# Editing a minibinder against a bacterial YdhG-like protein

The target is a bacterial YdhG-like domain-containing protein.

Target sequence: MPARKKPENIDDYIAGFSPEVQAILQEIRSTIQTAVPDAEEKISYQIPAFTLGGKVFIFFAAFKKHIGLYPPMKGDAKLEKETARYAGEKGNLQFPLSEAIPCALIQRIALSKAADHQQNSSALKKDVHKKRTRSDAAGLK

Starting binder: QLKNLTEEQRKEFMFILDIIKLMLKDLKEDGDKELIKAMKEQFKEEANYYFGGDFSEEIDKLLD

None of these binders has been made or tested; all structures and binding effects are computed predictions.

## Mutant 1

One would expect the binder with lysine 25 to arginine and tyrosine 50 to asparagine to bind about as tightly as the starting design, our first template. Arg25 loses the lysine's salt bridge to target Glu89 and lies against the like-charged target Lys90. Asn50 gives up a glancing contact with target Lys55, which gains a possibly compensating salt bridge from binder Glu8. Neither edit is kept.

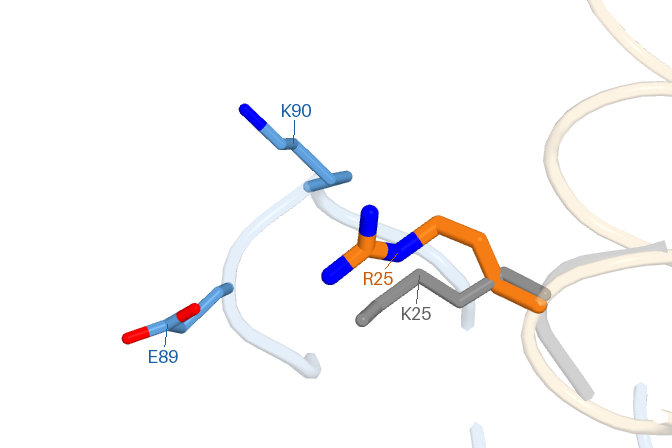
Lysine 25 (gray) to arginine (orange), with target Glu89 and Lys90 in blue. Each close-up shows one of several predicted models, with close polar atoms joined by dashes; the text counts only contacts that most of the models share.

## Mutant 2

Given aspartate 30 to asparagine and alanine 38 to phenylalanine, the binder is predicted to bind far worse. Asn30 trades packing on target Phe63 and hydrogen bonds with Lys64 for bonds to the target's Lys65 backbone and His66. Phe38 meets target Arg4 rather than Gln46, and binder Leu35 also leaves Gln46. Both interface helices are disturbed, so either edit could be responsible. The template stands.

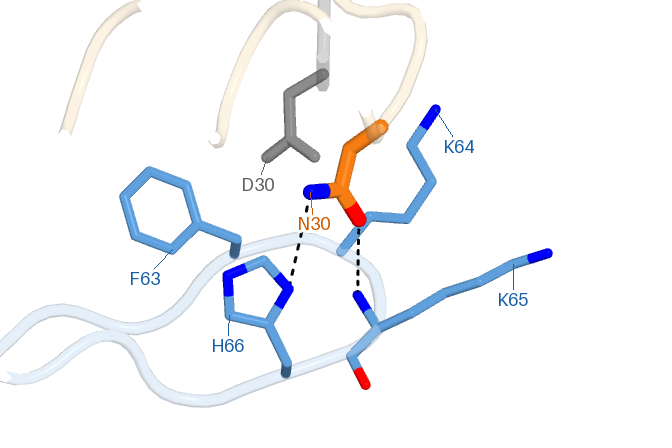
Aspartate 30 to asparagine, beside target Phe63, Lys64, Lys65 and His66.

## Mutant 3

With isoleucine 20 to valine and aspartate 26 to methionine, the complex is predicted to form less readily. Val20 still rests on target Tyr45. Met26 lies against target Phe63 and His66, but cannot reproduce the aspartate's hydrogen bonds to His66, Tyr70, Asn92 and Gln94. Stranding those polar groups is the likelier cost, and the pair is dropped.

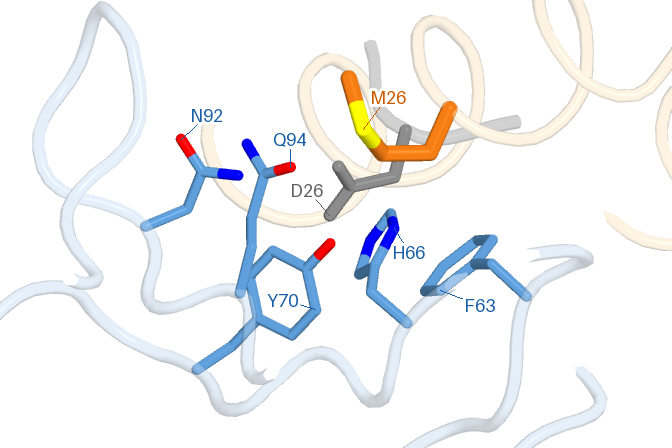
Aspartate 26 to methionine, among target Phe63, His66, Tyr70, Asn92 and Gln94.

## Mutant 4

Given aspartate 32 to glutamine and phenylalanine 51 to aspartate, predicted binding drops sharply. Gln32 loses the salt bridge to target Arg4, the pose shifts, and binder Lys25 parts from target Glu89. Position 51 has no lasting target contact either way, so replacing its ring with a charge may unsettle the binder's own packing. Both edits are discarded.

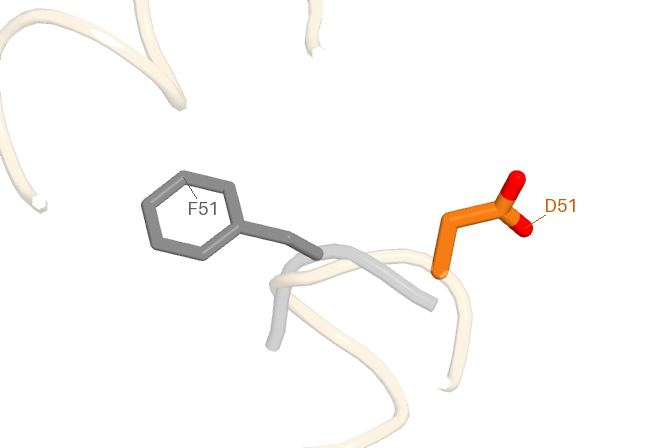
Phenylalanine 51 to aspartate, with the old binder laid onto the new pose and no target residue near enough to draw.

## Mutant 5

Our model estimates that glutamate 12 to lysine with aspartate 32 to glutamate leaves binding essentially unchanged. Lys12 puts a like charge beside target Lys55, where there was a salt bridge, and Glu32 no longer holds target Arg4. Neither ion pair seems essential, which points suspicion in mutant 4 toward position 51. The template stays.

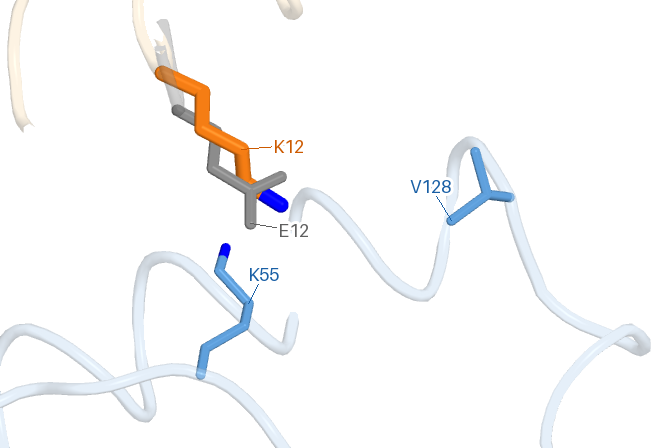
Glutamate 12 to lysine, with target Lys55 and Val128.

## Mutant 6

One would expect phenylalanine 15 to tyrosine with glutamine 42 to methionine to weaken binding. Tyr15 stays on target Pro71 and adds a hydrogen bond to the target's Val56 backbone. Met42 packs against target Tyr45 and Gln46 without the glutamine's bonds to their backbone, while binder Leu35 and Ala38 lose Gln46. The contacts do not single out a cause, and neither edit is retained.

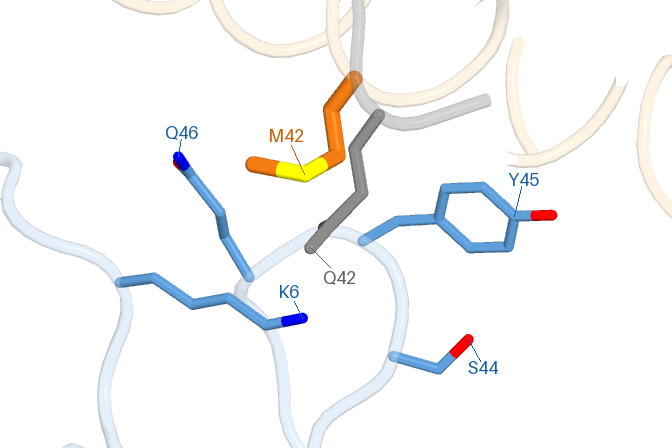
Glutamine 42 to methionine, near target Lys6, Ser44, Tyr45 and Gln46.

## Mutant 7

Given glutamate 34 to aspartate and glutamine 42 to tyrosine, the binder is expected to bind much as before. Asp34 loses only a faint touch on target Arg4. Tyr42 leans on target Gln46, as binder Met39 now does, and forgoes the backbone hydrogen bonds, suggesting that they are dispensable. The template is unchanged.

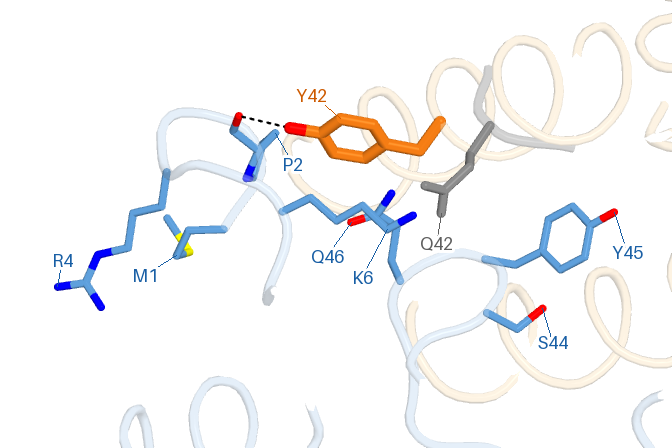
Glutamine 42 to tyrosine, with target residues including Arg4, Lys6, Tyr45 and Gln46.

## Mutant 8

With isoleucine 19 to glutamine and glycine 52 to lysine, the complex is expected to form about as readily. Gln19 loses target Tyr70 but still covers Phe59 and Pro71, perhaps because its methylenes partly stand in for isoleucine. Binder position 52, in a loop, stays clear of the target. Neither edit carries forward.

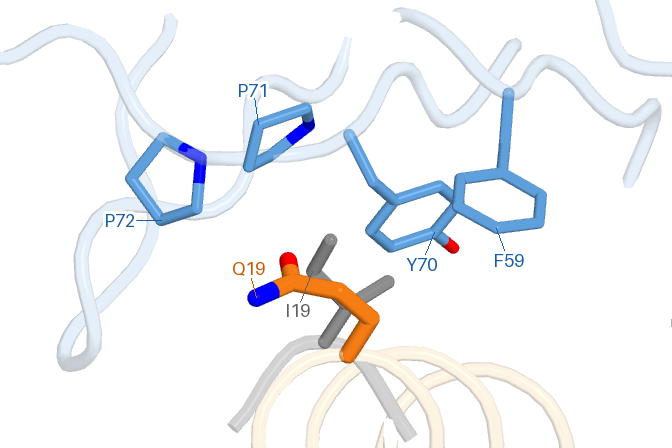
Isoleucine 19 to glutamine, beside target Phe59, Tyr70, Pro71 and Pro72.

## Mutant 9

Given isoleucine 16 to phenylalanine and methionine 39 to threonine, computed binding drops. Phe16 keeps target Tyr45 and reaches Phe59, but the pose shifts: binder Met23 leaves Phe59, and binder Leu35 leaves target Arg4 and Gln46. Thr39 loses the methionine's light contact with target Tyr45, Gln46 and Ile47. Redistributing bulk here may seat the helices less well, and the template stands.

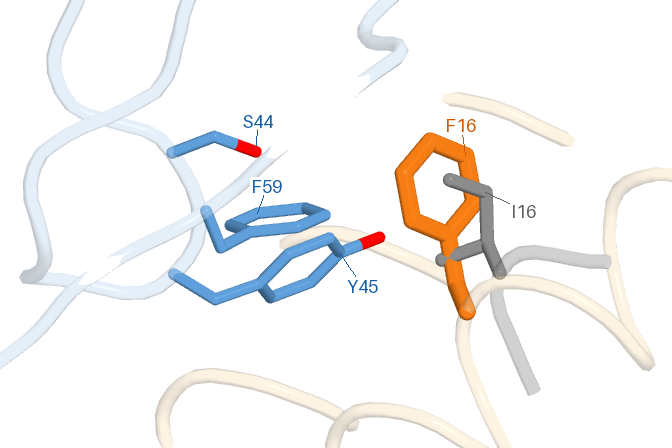
Isoleucine 16 to phenylalanine, with target Ser44, Tyr45 and Phe59.

## Mutant 10

Our model estimates that leucine 22 to valine with methionine 23 to leucine diminishes binding. Val22 retains target Tyr70, Pro72, Lys90 and Asn92, while Leu23 keeps target Ile47 and Tyr70 but misses Phe59. Both replacements are hydrophobic but shorter, so reach probably matters in this patch. The pair is dropped.

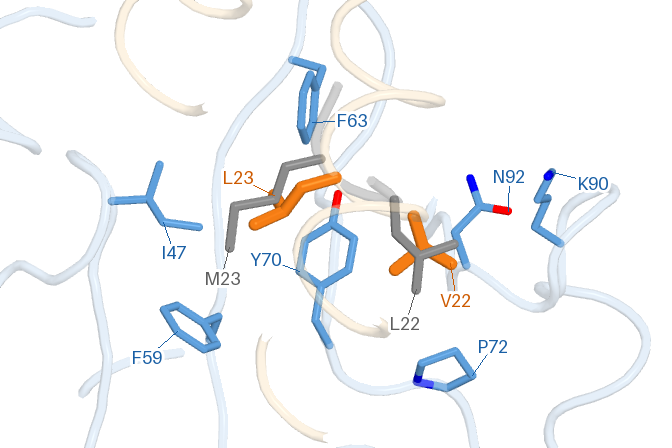
Leucine 22 to valine and methionine 23 to leucine, with target residues including Ile47, Phe59, Tyr70 and Pro72.

## Mutant 11

One would expect aspartate 26 to leucine with aspartate 30 to glutamate to loosen binding. Glu30 preserves the contacts with target Phe63 and Lys64. Leu26 fits against target Phe63, His66 and Gln94 but offers no side-chain hydrogen bonds. As with methionine, packing seems a poor substitute for the carboxylate. Neither edit is kept.

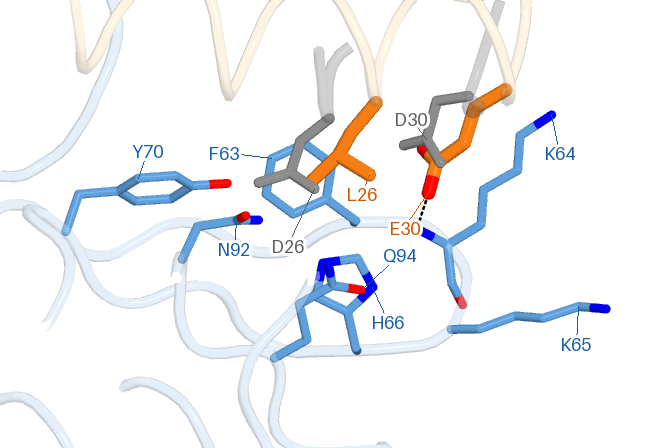
Aspartate 26 to leucine and aspartate 30 to glutamate, with target residues including Phe63, Lys64, His66 and Gln94.

## Mutant 12

Given lysine 33 to glutamate and glutamine 42 to serine, the binder is predicted to bind better. Ser42 sits against target Tyr45 and Gln46 without the glutamine's hydrogen bonds, while binder Glu46 gains bonds to target Ser44 and the Tyr45 backbone. The smaller serine may give Glu46 room. Position 33 makes no stable target contact, though its charge reversal could favor this basic target from a distance. This mutant becomes the template.

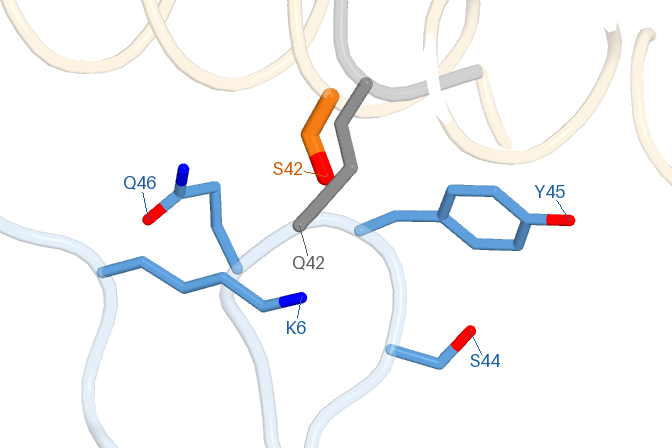
Glutamine 42 to serine, near target Lys6, Ser44, Tyr45 and Gln46.

## Mutant 13

With aspartate 26 to asparagine and aspartate 30 to glutamate, the complex is predicted to form less readily than the new template's. Glu30 again keeps its partners. Asn26 bonds to target His66 and Tyr70 but loses Gln94. Since asparagine nearly matches aspartate in shape, the charge or second acceptor oxygen may matter, although a cost from Glu30 cannot be excluded. Both edits are discarded.

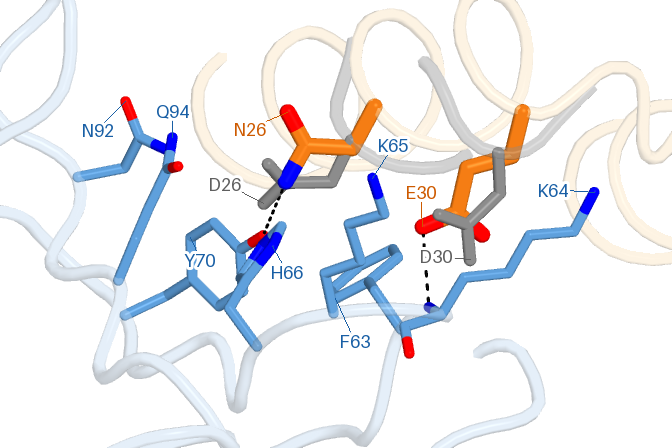
Aspartate 26 to asparagine and aspartate 30 to glutamate, with target residues including Lys64, His66, Tyr70 and Gln94.

## Mutant 14

Given leucine 22 to histidine and aspartate 26 to tyrosine, modelled binding falls steeply. His22 keeps target Tyr70 but loses Pro72, Lys90 and Asn92. The bulky Tyr26 still hydrogen-bonds to target Gln94, but no longer to His66 or Tyr70. Disrupting packing and polar contacts on adjacent helical turns plausibly explains the size of the loss. The template stays.

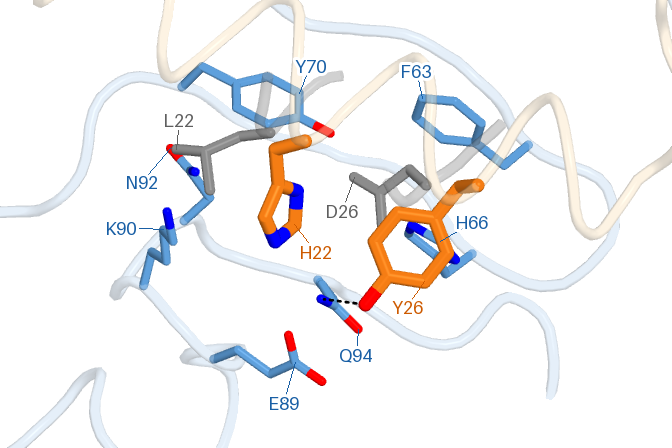
Leucine 22 to histidine and aspartate 26 to tyrosine, with target residues including His66, Tyr70, Lys90 and Gln94.

## Mutant 15

Our model estimates that isoleucine 20 to valine with leucine 35 to methionine boosts binding. Val20 keeps target Tyr45, Met35 keeps target Arg4 and Gln46, and binder Met39 now settles on Tyr45. A smaller residue on the first helix and a more flexible one on the second may allow closer packing, but neither can be credited alone. Both join the template.

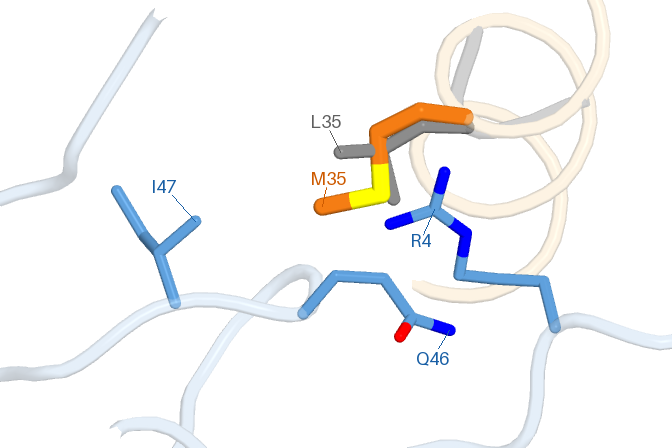
Leucine 35 to methionine, beside target Arg4, Gln46 and Ile47.

## Mutant 16

One would expect leucine 27 to tyrosine with leucine 63 to valine to leave binding about as tight. Tyr27 rests on target Phe63 as leucine did, while binder position 63, in the third helix, stays off the interface. Binder Ile19 loses target Tyr70 without evident cost. Neither edit is adopted.

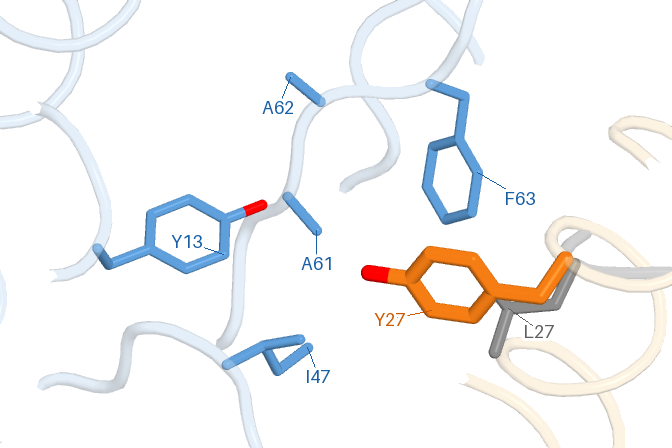
Leucine 27 to tyrosine, with target Tyr13, Ile47, Ala61, Ala62 and Phe63.

## The final design and what the target wants

The best design is mutant 15, predicted to bind better than the start through a confidently modelled interface. It carries isoleucine 20 to valine, lysine 33 to glutamate, leucine 35 to methionine and glutamine 42 to serine.

Final binder: QLKNLTEEQRKEFMFILDIVKLMLKDLKEDGDEEMIKAMKESFKEEANYYFGGDFSEEIDKLLD

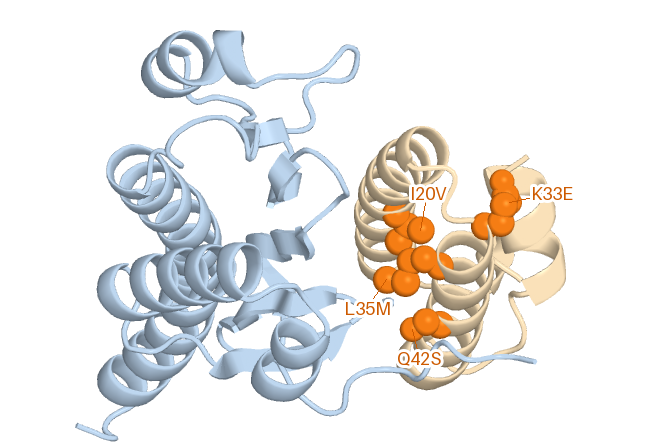
The final complex, with the target pale blue, the binder pale orange and side chains that differ from the start as orange spheres.

On the binder's first helix, the predictions favor a largely hydrophobic face at positions 15, 16, 19, 20, 22 and 23, covering target Tyr45, Ile47, Phe59 and Tyr70 through Pro72, with the reach of binder Leu22 and Met23 preserved. Next to it they favor Asp26, accepting hydrogen bonds from target His66, Tyr70, Asn92 and Gln94. Every mutant replacing it fares worse, though each has a second edit. Binder Leu27 and Asp30 extend the interface to target Phe63 and Lys64.

On the second helix, they favor flexible methionines at 35 and 39 and small residues at 38 and 42, around target Arg4, Tyr45 and Gln46. Binder Glu46 supplies a carboxylate for target Lys6, Ser44 and the Tyr45 backbone.

Salt bridges from binder positions 12, 25 and 32 appear negotiable. With the caution that edits always come in pairs, the predictions argue against losing the carboxylate at 26, shortening 22 and 23, adding rings at 16 or 38, or putting an acid in place of binder Phe51.